Biochemist: The target is a ricin B lectin domain-containing protein from Trichoderma.

Target sequence: MSFNEGTYYISTNLSNAKAIDLEASEPTGRIIEYKTHGGKNQQWRLVRITHEEFSIQSVASSTYITAPNGDDMTARGSKLAPECNSVARWKIVKASSKGETYFVHNVAYPNKVLDVSGSNQADLTPILVYAYHGGSNQQFTFKQV

Starting minibinder sequence: GLSEERIEELVEFFAEVFKDEADEFFEAVEILVKKYEELGFDDKLTENEYFQIAIRAFEKVLDEED

Structural biologist: The structures and the effects on binding are all computed predictions, not measurements.

Biochemist: Which way does affinity for the target move with the binder mutation R56L?

Structural biologist: The predicted affinity stays about where it is. Arginine 56, on the binder's helix 3, only grazes target K91, and leucine does the same, so the position seems to contribute little. The starting design remains the running best.

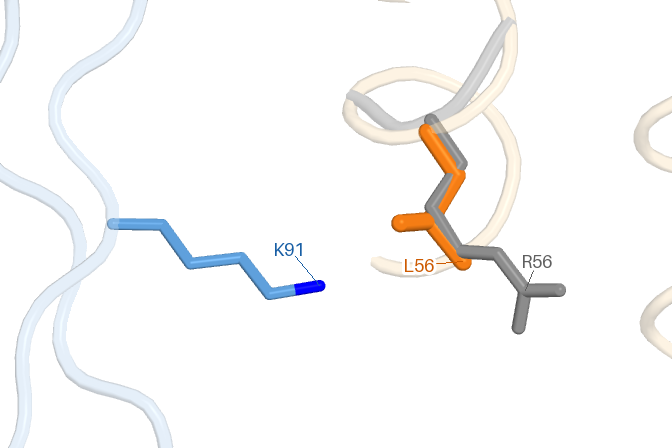
Binder mutation R56L beside target K91, with the old side chain gray, the new one orange and target residues blue. Throughout, dashed lines are the polar contacts of just the one model drawn; the text goes by what most predictions agree on, which may be fewer bonds.

Biochemist: How do you rate F25N/Q52K as a modification?

Structural biologist: Most likely very harmful, by the prediction. F25, on binder helix 2, rests against target V93, A95, F103, H105 and Y132, while binder Q52 lies on target P110. The candidate cannot be placed reliably on the target. Losing an aromatic ring from that largely nonpolar patch is a plausible cause, though the mutations are not separated. Neither is kept.

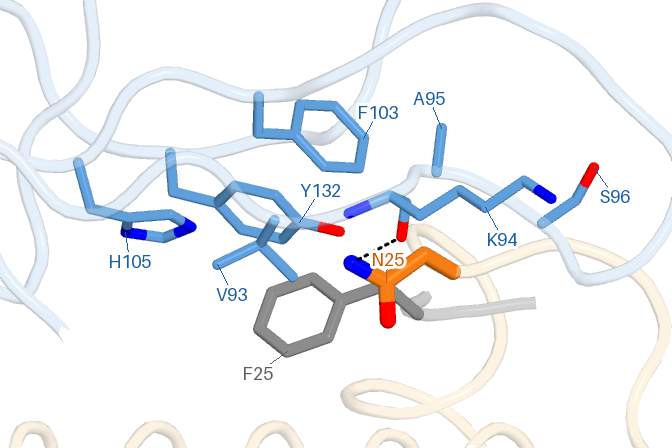
Binder mutation F25N among target V93, A95, F103, H105 and Y132.

Biochemist: Stronger or weaker: which describes binding with F58W?

Structural biologist: Much stronger, as modelled. Phenylalanine at this helix 3 position hardly reaches target V93, K94 and A95. Tryptophan hydrogen-bonds to the backbone of target K94 and lies against S96. Its larger ring has an NH donor that phenylalanine lacks, which probably explains the gain. Binder D63 also settles against target M1, and binder E59 is no longer close to the like charge of target E52. This candidate becomes the running best.

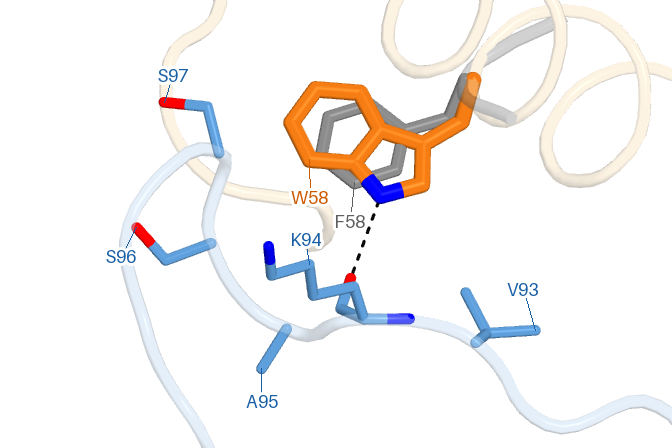
Binder mutation F58W alongside target V93, K94, A95, S96 and S97.

Biochemist: Does F51V/E65L favor or disfavor binding?

Structural biologist: It is predicted to disfavor binding. F51, on binder helix 3, spans target H105, P110, N111 and Y132, whereas valine reaches only P110 and N111. Binder D63 also loses its packing on target M1. Binder position 65 just skims target S97 either way, so I suspect the shorter side chain at 51, without being able to isolate it. The running best stands.

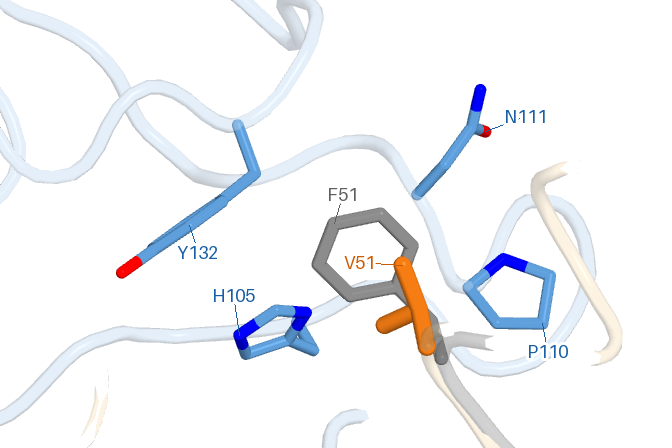
Binder mutation F51V with target H105, P110, N111 and Y132.

Biochemist: Where does affinity go with I55L?

Structural biologist: Sharply downward, in the prediction. Both side chains sit on helix 3 against V93 and H105, in the target's strands, so the local contacts don't explain it. Elsewhere, binder N48 loses a hydrogen bond to the backbone of target N111, and binder Q52 leaves target P110. Leucine's different branching may shift how the helix sits. Isoleucine stays.

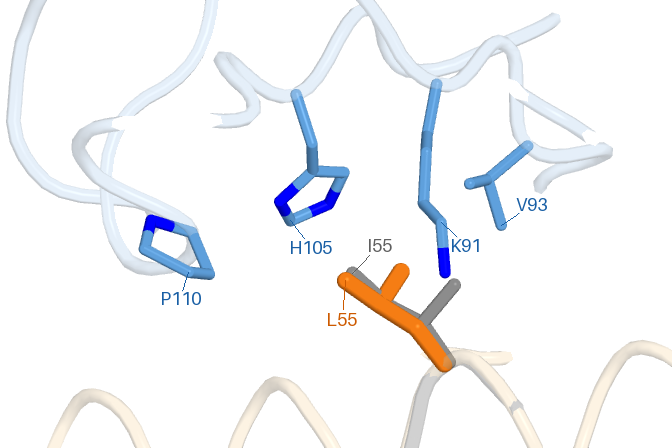
Binder mutation I55L with target K91, V93, H105 and P110.

Biochemist: What is your rating of F25G?

Structural biologist: Very harmful to predicted binding. Glycine removes the whole side chain that covers the target patch around V93, F103 and Y132, and no dependable bound arrangement emerges. Its flexibility might also loosen the start of helix 2, where this residue's backbone hydrogen-bonds to that of target A95. The mutation is dropped.

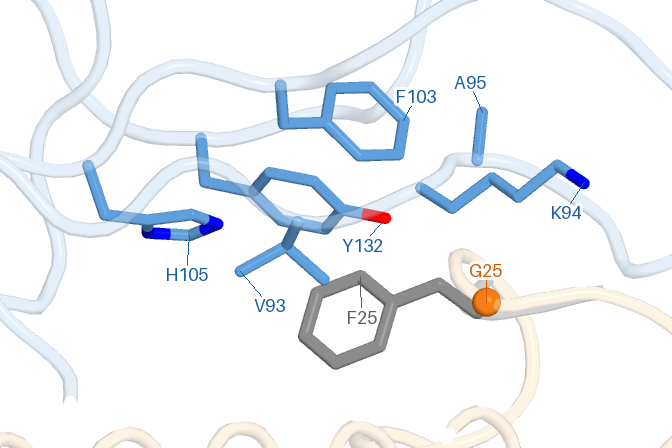
Binder mutation F25G with target V93, A95, F103, H105 and Y132.

Biochemist: Is the F25L candidate's binding stronger or weaker?

Structural biologist: Far weaker, as computed. Leucine keeps the backbone bond to target A95 and still meets F103 and Y132, but gives up packing on V93, A95 and H105. Hydrogen bonds from binder E24 to target S96 and from binder N48 to target N111 also go, although the backbone of binder F26 gains one to target Y132. Hydrophobicity alone seems a poor substitute for the broad, flat ring, and F25 is retained.

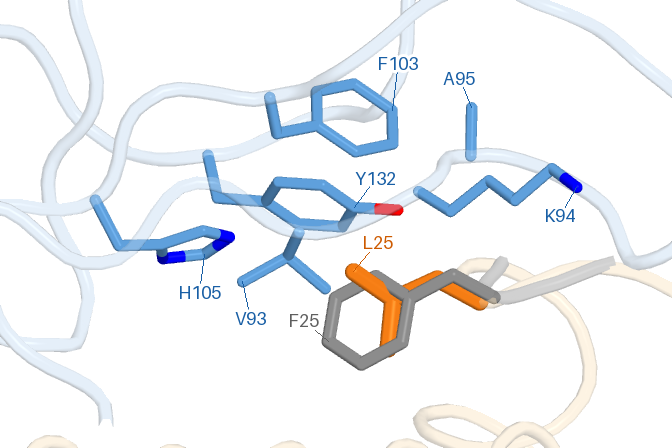
Binder mutation F25L with target V93, A95, F103, H105 and Y132.

Biochemist: Would E47H favor binding or disfavor it?

Structural biologist: It disfavors binding in the model. The glutamate, on helix 3, lies against target N111 and hydrogen-bonds to it, while histidine makes only glancing contact. Binder D63 also stops packing on target M1. It is unclear which loss matters, and the running best is unchanged.

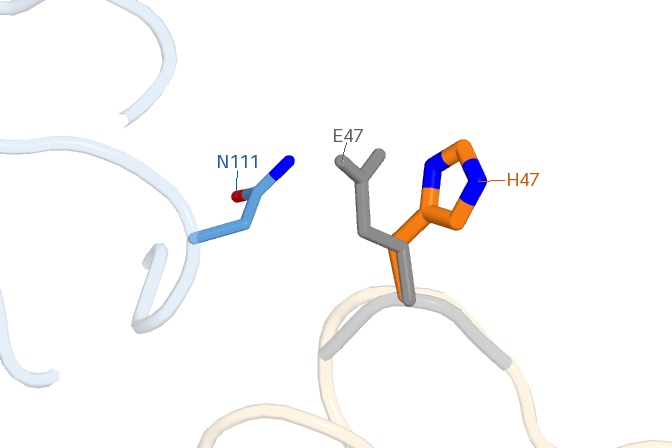
Binder mutation E47H beside target N111.

Biochemist: In which direction does I55F move affinity?

Structural biologist: Steeply downward, according to the prediction. Isoleucine fits against target V93 and H105, but with phenylalanine there is no trustworthy complex to inspect. My inference is that the ring is too bulky for the space between the helix and the target's strands. It is not carried forward.

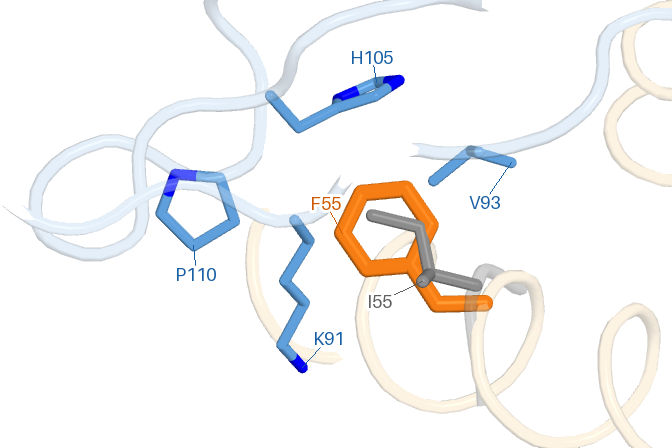
Binder mutation I55F with target K91, V93, H105 and P110.

Biochemist: How would you rate N48D/F51M?

Structural biologist: Beneficial, most likely, going by the model. Aspartate at binder position 48 keeps asparagine's contact with target P110 and its hydrogen bond to the N111 backbone, and adds packing on Y109. Methionine reaches target H105, P110, N111 and Y132 just as phenylalanine does, while binder Q52 comes off P110. The pair may seat helix 3 better on this target loop, but this comparison cannot divide the credit. Both mutations join F58W in the running best.

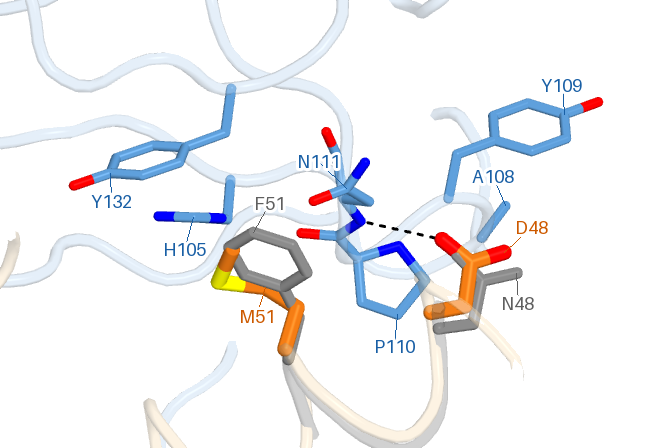
Binder mutations N48D/F51M with target H105, Y109, P110, N111 and Y132.

Biochemist: Which word suits binding with E47N, stronger or weaker?

Structural biologist: Neither; predicted binding is about equal. Asparagine still leans on target N111 but lacks glutamate's hydrogen bond. That suggests the bond is dispensable, and that its loss alone does not account for the histidine result. The running best keeps E47.

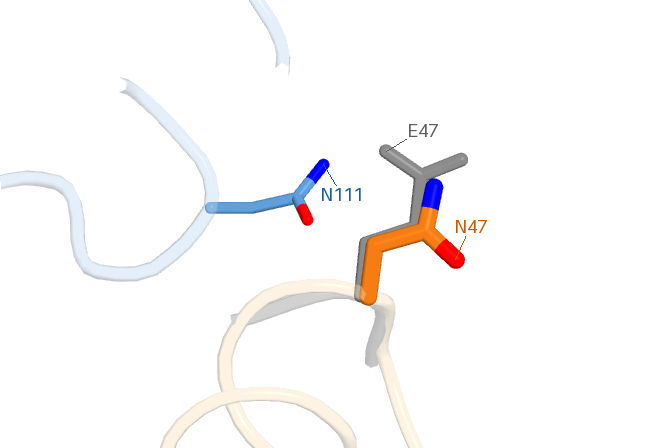
Binder mutation E47N beside target N111.

Biochemist: Does M51W work for or against binding?

Structural biologist: Heavily against, as predicted. Tryptophan touches the same target residues as methionine, H105, P110, N111 and Y132, but binder D48 loses its packing on target Y109 and its bond to the N111 backbone. The large ring probably props the neighboring helical turn away from the loop. Methionine stays.

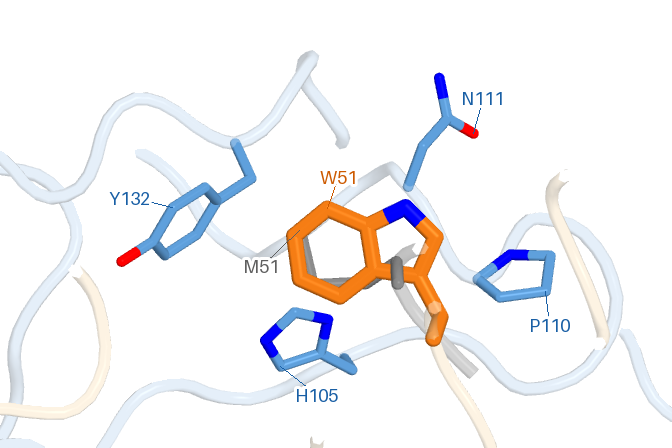
Binder mutation M51W with target H105, P110, N111 and Y132.

Biochemist: Which way does D48S take affinity?

Structural biologist: Downward, in the model. Serine still meets target P110, but loses aspartate's contact with Y109 and the hydrogen bond to the N111 backbone. Asparagine and aspartate can both make that bond, so serine is probably too short. D48 remains in the running best.

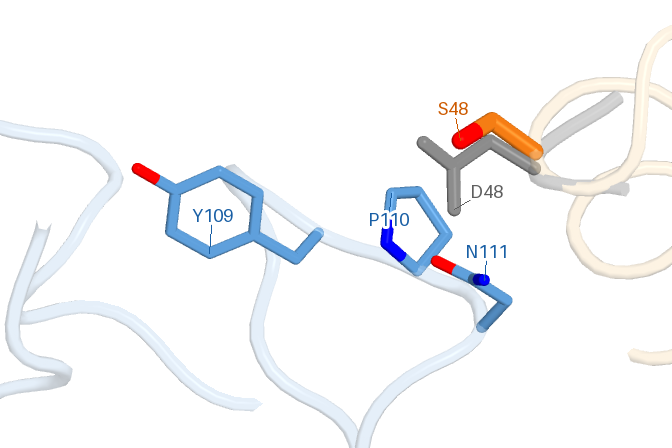
Binder mutation D48S with target Y109, P110 and N111.

Biochemist: How does F25A/W58E rate?

Structural biologist: It is expected to be very harmful, and the candidate has no convincing placement on the target. Alanine removes the ring that covers target V93, A95, F103 and Y132. Glutamate replaces the ring lying on target S96 and cannot donate tryptophan's hydrogen bond to the K94 backbone. Either mutation could be costly, and neither is kept.

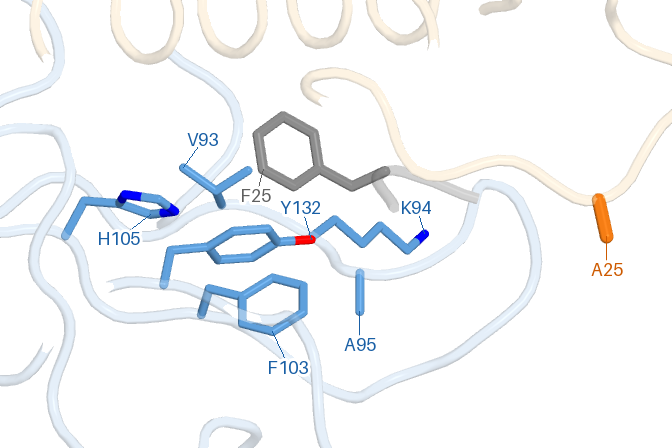
Binder mutation F25A, laid onto the earlier design's pose, with target V93, A95, F103, H105 and Y132.

Biochemist: Stronger or weaker with F26N?

Structural biologist: Stronger, by the prediction. Phenylalanine at this helix 2 position only brushes target Y132 and H133. Asparagine hydrogen-bonds to target Y132 and to the backbone of G134, and nestles against G134. Binder V29 now rests on target Y132 too. A small amide appears to suit these polar groups better than a ring that cannot make such bonds. F26N enters the running best.

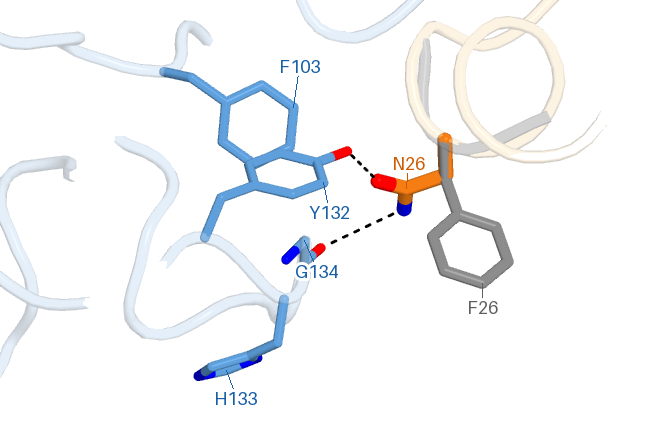
Binder mutation F26N with target F103, Y132, H133 and G134.

Biochemist: Is binding favored or disfavored by I55N?

Structural biologist: Disfavored, as computed. Isoleucine's packing on target V93 and H105 gives way to faint contact with those residues and K91, while binder E59 comes up against target E52. The polar side chain presumably fills the site poorly. The penalty is milder than those of leucine or phenylalanine on an earlier running best, hinting that shape matters as well as hydrophobicity. I55 is retained.

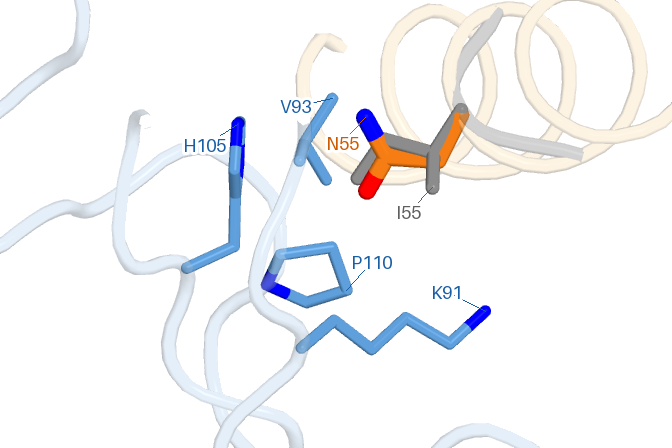
Binder mutation I55N with target K91, V93, H105 and P110.

Biochemist: How does affinity move with E47L?

Structural biologist: It essentially stays put in the prediction. Leucine lies against target N111 without glutamate's hydrogen bond, again suggesting that contact is enough here and the charge is optional. The running best does not change.

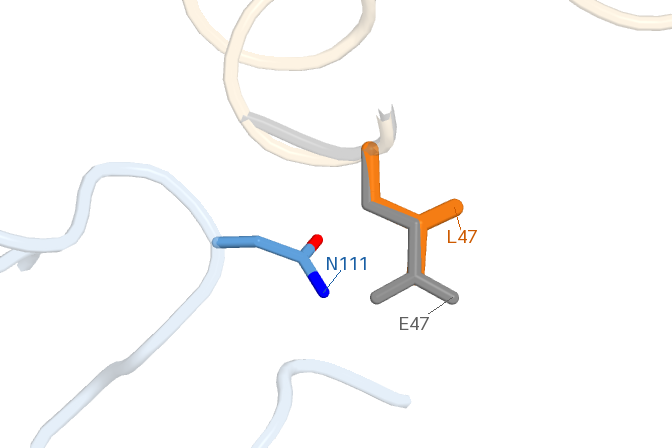
Binder mutation E47L beside target N111.

Biochemist: What rating does M51F get?

Structural biologist: Harmful, most likely, to modelled binding. Phenylalanine meets target H105, P110, N111 and Y132 as methionine does, and binder Q52 regains target P110. However, binder N26, V29 and D48 lose their packing on target G134, Y132 and Y109, respectively. This reversal isolates position 51 and supports methionine in this setting, perhaps because its flexible chain lets both helices settle. M51 stays.

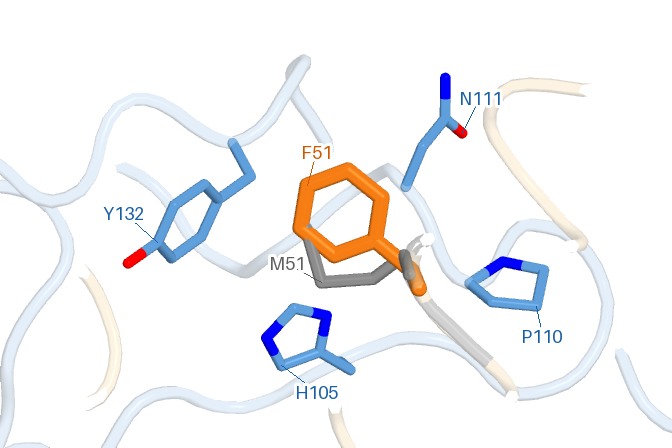
Binder mutation M51F with target H105, P110, N111 and Y132.

Biochemist: Which candidate is best overall?

Structural biologist: The one carrying F26N/N48D/F51M/W58F reversed at its last position, that is, F26N/N48D/F51M/F58W. Its predicted binding is far better than the starting design's, and its interface is modelled with confidence.

Its sequence: GLSEERIEELVEFFAEVFKDEADEFNEAVEILVKKYEELGFDDKLTEDEYMQIAIRAWEKVLDEED

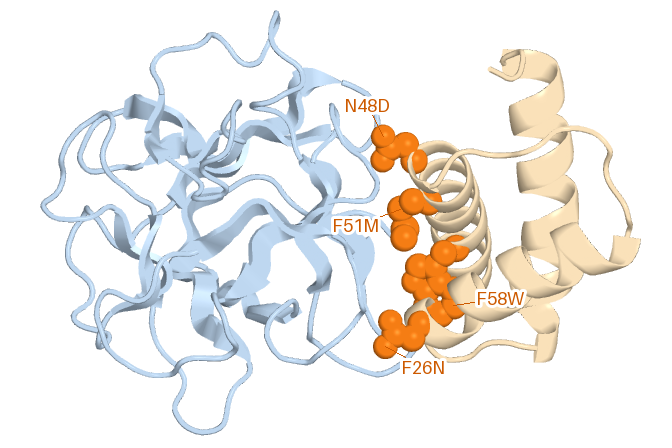
The whole final complex, with the target pale blue, the binder pale orange and the side chains that differ from the start as orange spheres.

Biochemist: What does this target want from a binder?

Structural biologist: The predictions favor a closely fitted nonpolar center. On the binder, that means phenylalanine at 25 over target V93, A95, F103 and Y132, isoleucine at 55 against target V93 and H105, and flexible methionine at 51 among target H105, P110, N111 and Y132.

Around that center they favor side chains that hydrogen-bond to the target's backbone: binder W58 to target K94, binder D48 to target N111, and binder N26 to target G134. Binder position 56 tolerates leucine, and 47 accepts glutamate, asparagine or leucine.

They argue against smaller side chains at binder position 25, serine at 48 and histidine at 47. Added bulk at 51 or 55 also fares badly, and at 55 even the seemingly conservative leucine carries a large predicted cost.